Designing a nanobody against a Rhodocytophaga TolC family protein

Target, a TolC family protein from Rhodocytophaga (possibly a single domain of it): MPPSLKSFINSCLFLCLFIVQACTSDVEETQVLEAAQAYARQNSDIAVNIQAESILEDYARVKVTPKNPGEADEALMYLKKVKGRWEGISLGTGFSPEDYEKLGIPEKIR

Starting nanobody, numbered sequentially along the chain: QVQLVESGGGSVQAGGSLRLSCAASGYTFGIRAMGWFRQAPGKEREGVAALNSSGGPIYYADSVKGRFTVSLDNAKNTVYLQMNSLKPEDTALYYCAAGKRKGLVRLRASDMDYWGQGTQVTVSA

Folding the sequences together gives this model.
């Protein structure tokens, strides 16, 4: 196999891996937002907007804001990936160090 | 059907600490949230801090974040409010409340089903 063809094939493989990795990141964020919407629906009596802020390993943090300004305070929601599925674990306007420890939330995503 | 008994109120100088306790007794099946409200003279009752029994949603009013911590002992059906770095503005009658509904994105008195009689907290300059 000529060196130029081998280099081209390696570049294509690397590009394809990058594209696949970007697609899985978009899919994972979509899964986090879907789980966040479900959790908010179960744990909120108002309409909210949800914005992904951070995904770190098996944990995620999203921002939750009221669709109608002034109806509620802005809040954070934490989610955990359990057996391949994202689930909300807490929603709050503030978290103490004790709350973070009980929920097992890593410091880098706090 | 459900009785809420507060304790731990009192007088303290600014910068001090107090810990309020609220024990729930009676038919506590279906209680989903417990927390604290307060009412200062001439003001409306306001939500202070609350949490769901599932360990999920937690609420703190902006004025108490970083100073107050709410916690729940499910085995004792008791909610606590640890109040640190107290200010004269924290002076109020503090009420324990419990509700059958989850929804803690905002903490409204109208969402609570059971109330204690209140315990006075007075913070002097």

All structures here are models, and the effects on binding are estimates drawn from them that have not been tested experimentally.

1. The first design carries I58T in CDR2 and G103W in CDR3, and its predicted affinity is lower than that of the starting nanobody. Neither molecule settles into a reliable position on the target, so contacts cannot explain the difference. The starting sequence remains the running best.

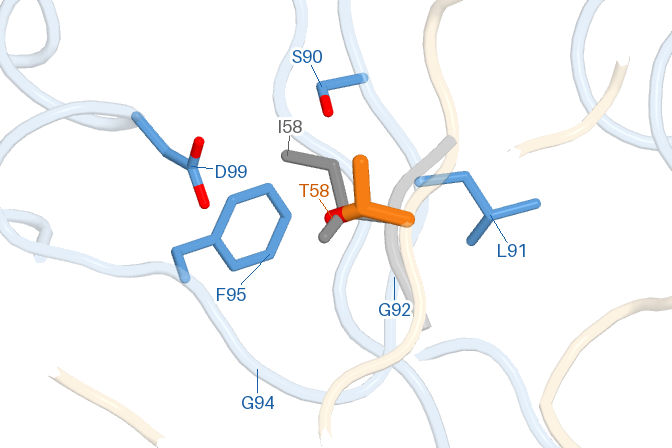
I58T near target L91, F95 and D99, with the old side chain gray, the new one orange and target residues blue. Dashes in these pictures mark polar contacts in a single prediction; some don't hold up in repeat predictions, and the text doesn't count them.

2. R106I/R108Q, both in CDR3, is predicted to weaken binding. The pair removes positive charge from the loop, but the binding mode is still undefined, and the loss cannot be assigned to either substitution. Both arginines stay.

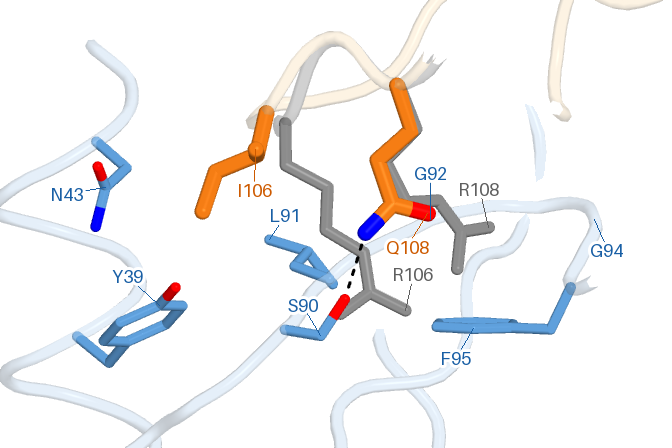
R106I/R108Q near target Y39, N43, L91 and F95, with the old binder superimposed on the new pose.

3. With K102Y/R106H, also in CDR3, predicted affinity falls. Long, flexible basic side chains give way to rings, and the model again offers no dependable interface from which to read a cause. The pair is dropped.

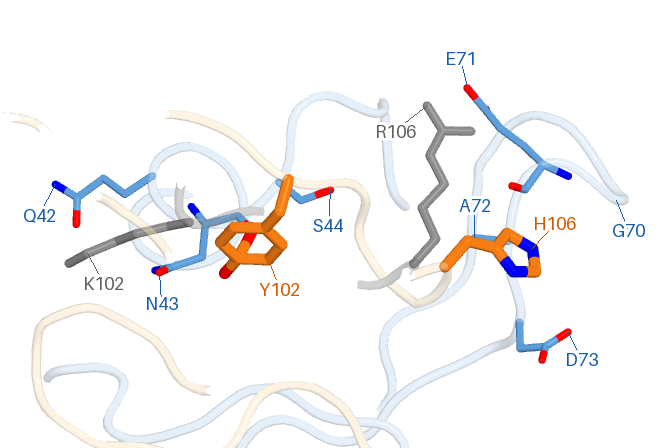
K102Y/R106H beside target Q42, N43, E71 and D73.

4. R106K on its own is predicted to be deleterious. Lysine keeps the charge but lacks arginine's flat guanidinium group, which suggests that charge is not all that matters here. Without a trustworthy pose this is tentative, and the starting sequence is kept.

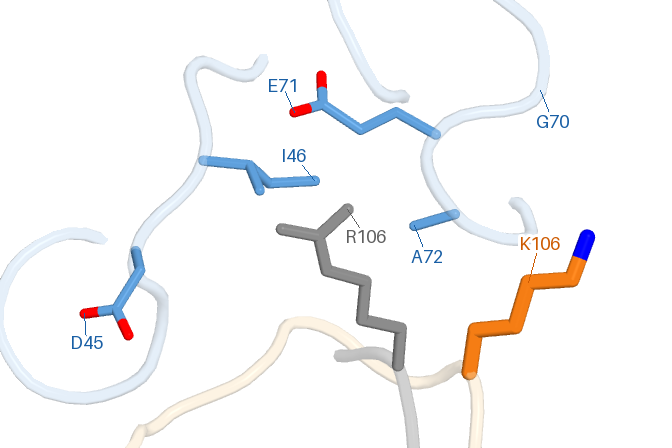
R106K near target D45, E71 and A72.

5. For V105L in CDR3, predicted affinity is higher. The nanobody now adopts a well-defined pose, in which its L105 rests against target I46, in a loop, and target L91, in a strand. Leucine is one carbon longer than valine and plausibly reaches this hydrophobic patch more fully. This design becomes the running best.

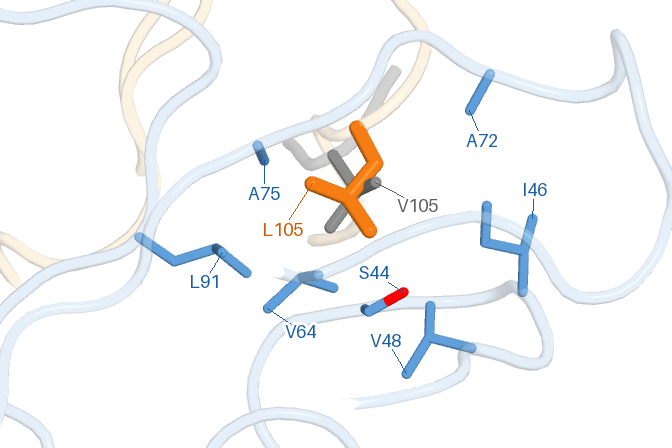
V105L among target I46, V48, A75 and L91.

6. Adding I58T/L104W is predicted to weaken binding greatly. In the running best, the backbone of binder I58 hydrogen-bonds to the backbone of target L91 and T93, and the residue lies against target F95 and D99. Binder L104 makes no consistent contact. The new design loses the defined pose, possibly through a more polar residue at 58, added bulk at 104 or both, and is discarded.

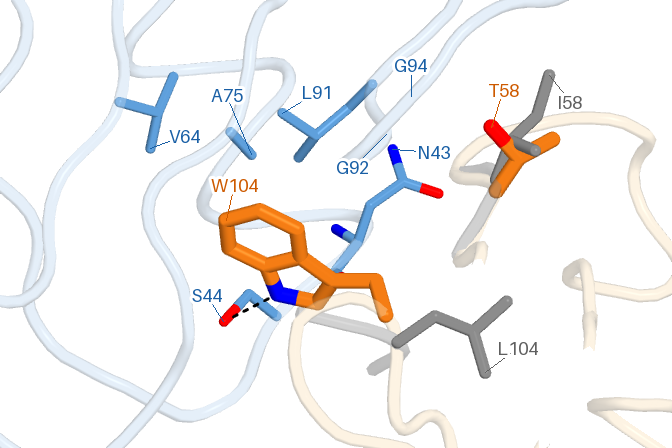
I58T/L104W near target N43, V64, L91 and G94.

7. G56N in CDR2 makes predicted affinity fall sharply. Binder G56 only grazes target Y39, S90 and L91, and with asparagine there the nanobody has no reliable placement. The loop, which has proline at the next position, may be unable to accommodate a side chain in its present form. The V105L design remains the running best.

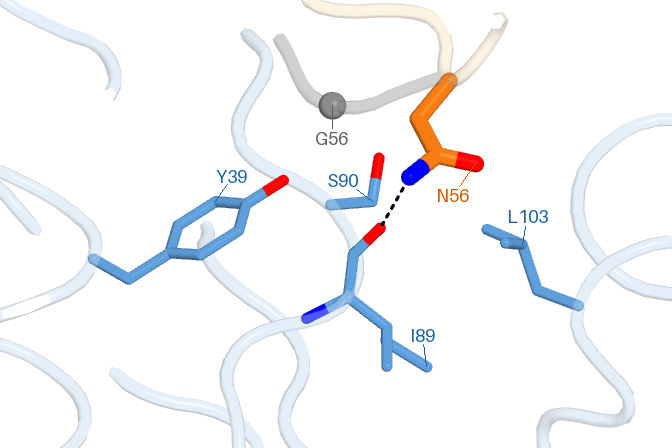
G56N near target Y39, I89 and S90.

8. R106F is predicted to be strongly deleterious. Binder R106 lies along target E71 and A72 and forms a salt bridge with E71. Phenylalanine can neither pair with a carboxylate nor donate a side-chain hydrogen bond, so it is probably a poor match for this acidic loop. The pose becomes uncertain, and arginine is retained.

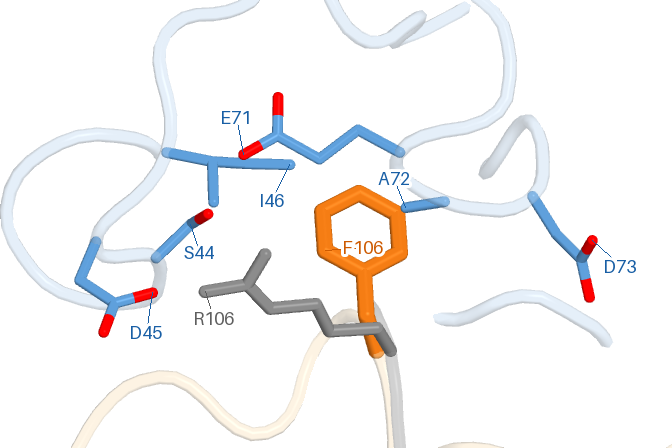
R106F beside target D45, E71, A72 and D73.

9. Predicted affinity is much lower for G56R/R106K. The design puts a long, charged side chain where glycine sat close to the target, and it replaces the arginine paired with target E71. No clear binding mode survives. Earlier single substitutions at each position were unfavorable, so either could contribute, and neither is kept.

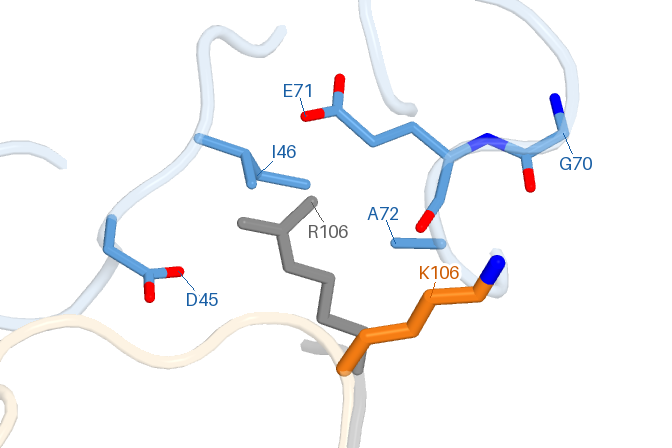
R106K near target D45, E71 and A72, with the variant superimposed on the earlier design's pose.

10. G56M/R106K also brings a large fall in predicted affinity. Methionine offers target Y39 an uncharged, flexible neighbor, yet the complex is again poorly defined. Because this design shares R106K with the previous one, it says little about methionine itself. The running best is unchanged.

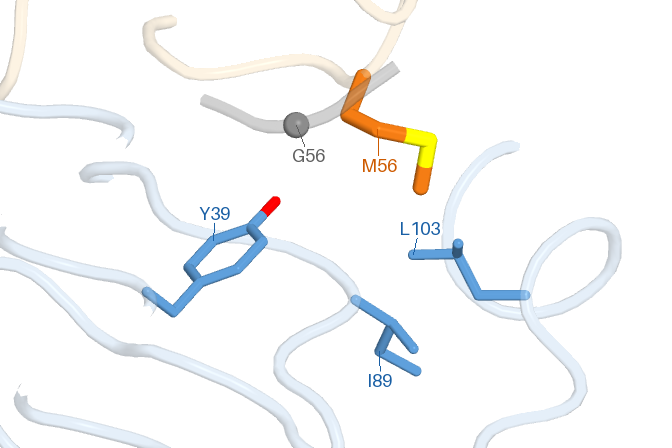
G56M near target Y39, I89 and L103.

11. G56D/L105V is predicted to weaken binding. It adds a negative charge in CDR2 and undoes the leucine that contacts target I46 and L91. The nanobody's position is uncertain, as it was in every earlier design with valine at 105, so the reversion could be enough to explain the result. The pair is set aside.

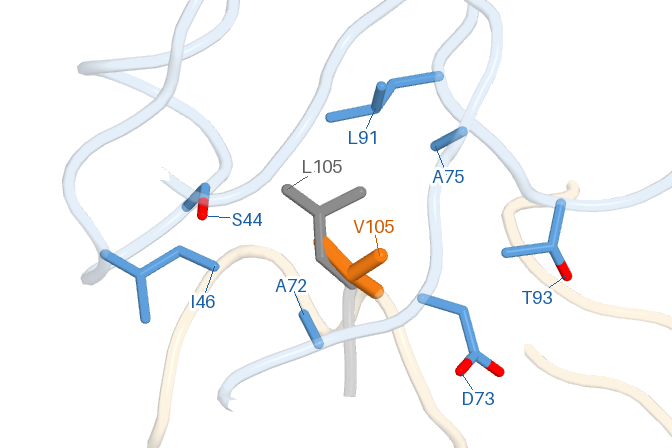
L105V near target I46, A75 and L91.

12. With I58T alone, predicted affinity is lower. Threonine branches like isoleucine but is smaller and carries a hydroxyl, so it likely offers less to the ring of target F95. No dependable pose remains to confirm that reading. This design does show that the substitution is unfavorable by itself, and I58 stays.

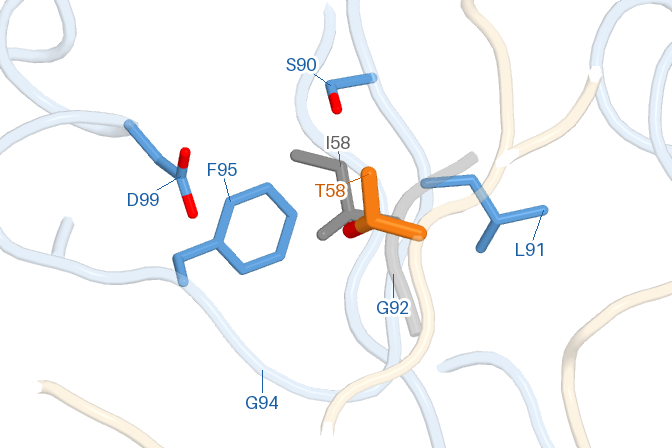
I58T beside target L91, F95 and D99.

13. The combination I58Y/L105D is predicted to be highly deleterious. Aspartate puts a charge where leucine met the nonpolar target residues I46 and L91, a likely reason that the defined pose disappears. Tyrosine at 58 cannot be judged separately from that change. The V105L design is still the running best.

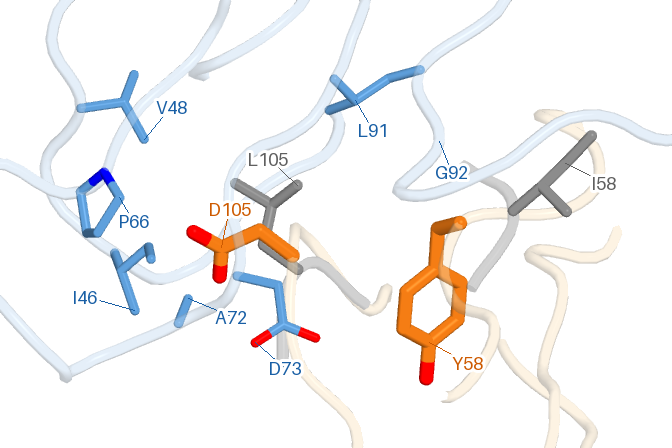
I58Y/L105D near target I46, D73 and L91, with the variant superimposed on the earlier design's pose.

14. With G56N/P57R in CDR2, predicted affinity rises greatly. Where glycine made only glancing contact, binder N56 hydrogen-bonds to target Y39, sits against S90 and forms a backbone hydrogen bond with L91. Binder R57 touches target N43, as proline did, while framework K65 loses its packing against target T93 and G94. G56N alone was strongly unfavorable, so its effect appears to depend on its neighbor: removing the rigid proline may let the loop make room for asparagine. P57R is never tested alone, and the pair is carried forward together as the running best.

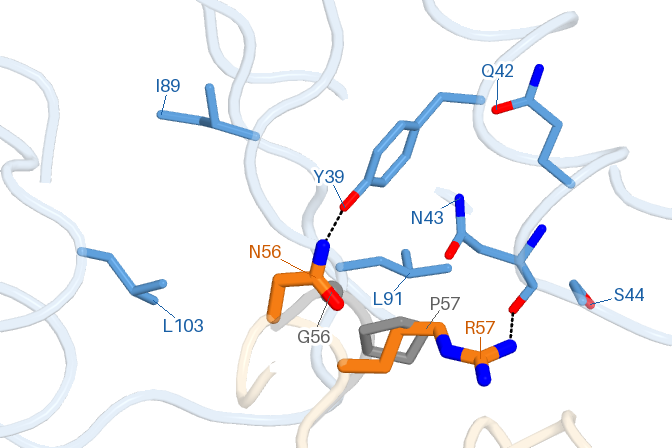
G56N/P57R beside target Y39, N43, I89 and L91.

15. I58F is predicted to strengthen binding. Phenylalanine keeps the backbone hydrogen bonds to target L91 and T93 and the contacts with F95 and D99, and its broader ring probably covers that surface better. Its neighbors adjust as well. Binder N56 trades its bonds to target Y39 and L91 for hydrogen bonds to the I89 backbone and to S90, and binder R57 gains contact with target L91. This design becomes the running best.

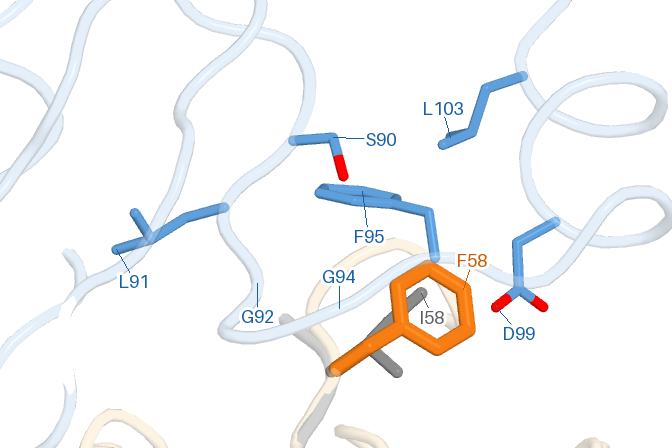
I58F beside target L91, F95, D99 and L103.

16. Predicted affinity falls steeply with F58T. The pose holds: binder T58 keeps the backbone bonds to target L91 and T93 and adds a hydrogen bond to the backbone of G94. However, it no longer packs against target F95 and D99. Binder N56 also loses its bond to target I89, and binder K102 its packing against target Q42. The added hydrogen bond apparently cannot make up for these losses, and F58 is retained.

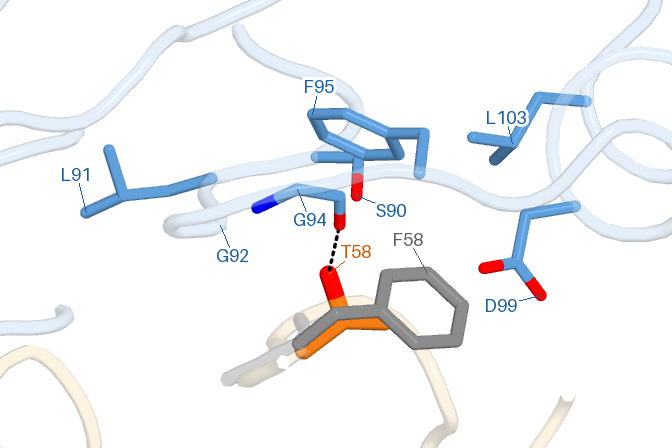
F58T beside target L91, G94, F95 and D99.

17. R57P/F58L is predicted to weaken binding severely. In the running best, binder R57 hydrogen-bonds to both the side chain and the backbone of target N43 and lies against L91. Proline cannot donate such bonds, and leucine replaces the aromatic ring next to target F95. The nanobody no longer docks reliably. This recalls design 7, where N56 also preceded proline, but the two substitutions cannot be separated and both are rejected.

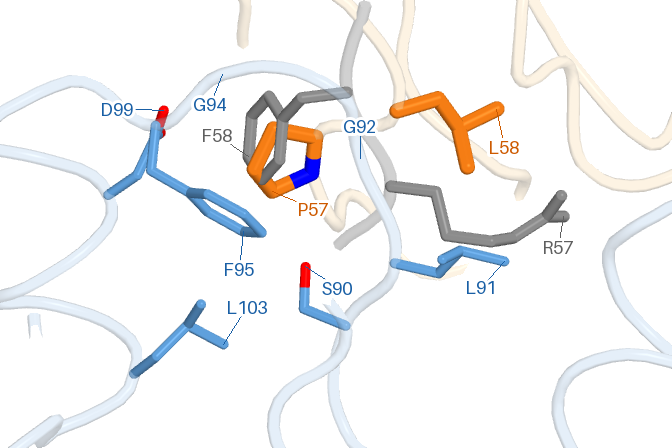
R57P/F58L near target S90, L91, F95 and D99.

18. For Y59R in CDR2, predicted affinity is far lower. Binder Y59 hydrogen-bonds to target D73 and rests on T93. Arginine might seem a natural partner for aspartate, yet the complex becomes ill-defined. Tyrosine's rigid ring may be what lets it pack and place its hydroxyl at the same time, so Y59 stays.

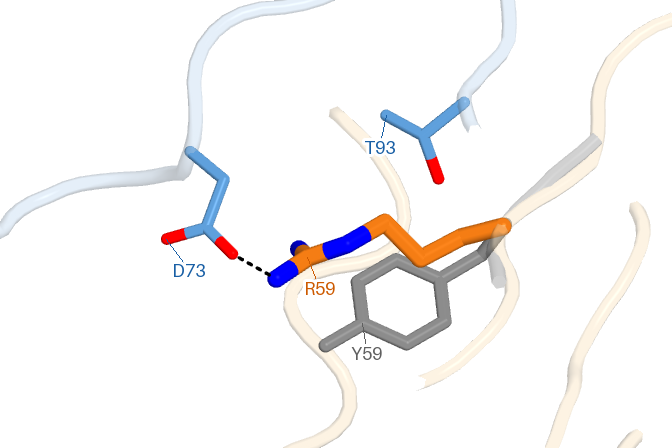
Y59R near target D73 and T93.

The best design overall is design 15, which carries G56N/P57R/I58F/V105L. It has a well-defined modeled interface, and its predicted affinity is far higher than that of the starting nanobody.

Final sequence: QVQLVESGGGSVQAGGSLRLSCAASGYTFGIRAMGWFRQAPGKEREGVAALNSSGNRFYYADSVKGRFTVSLDNAKNTVYLQMNSLKPEDTALYYCAAGKRKGLLRLRASDMDYWGQGTQVTVSA

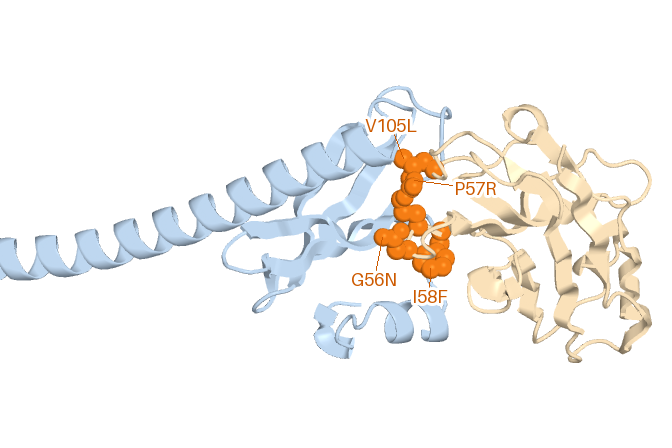
The whole final complex, with the target pale blue, the binder pale orange and the side chains that differ from the start as orange spheres.

The predictions favor a binder whose CDR2 runs along the target from I89 to T93, held by backbone hydrogen bonds and supported by side-chain packing. Binder position 58 is best filled by a large hydrophobic residue against target F95 and D99, with phenylalanine preferred to isoleucine and threonine disfavored. Asparagine at 56 and arginine at 57 are favored as a pair, supplying hydrogen bonds to target I89, S90 and N43. Tyrosine at 59 links target D73 and T93.

In CDR3, the models favor leucine at 105 against target I46 and L91. They also favor arginine at 106, although in the final complex it contacts only target A72, so a salt bridge to E71 may not be the whole reason. Binder K102 and G103 hydrogen-bond to target Q42 and D45, respectively, and framework Y60, K65 and T69 add contacts across target T93, G94, S96 and D99. None of these supporting positions is tested on its own.

The predictions argue against shrinking or charging the side chain at 105, making 58 small and polar, putting arginine at 59, and replacing R106 with lysine or phenylalanine. They also disfavor a side chain at 56 while proline remains at 57, most directly in the case of asparagine.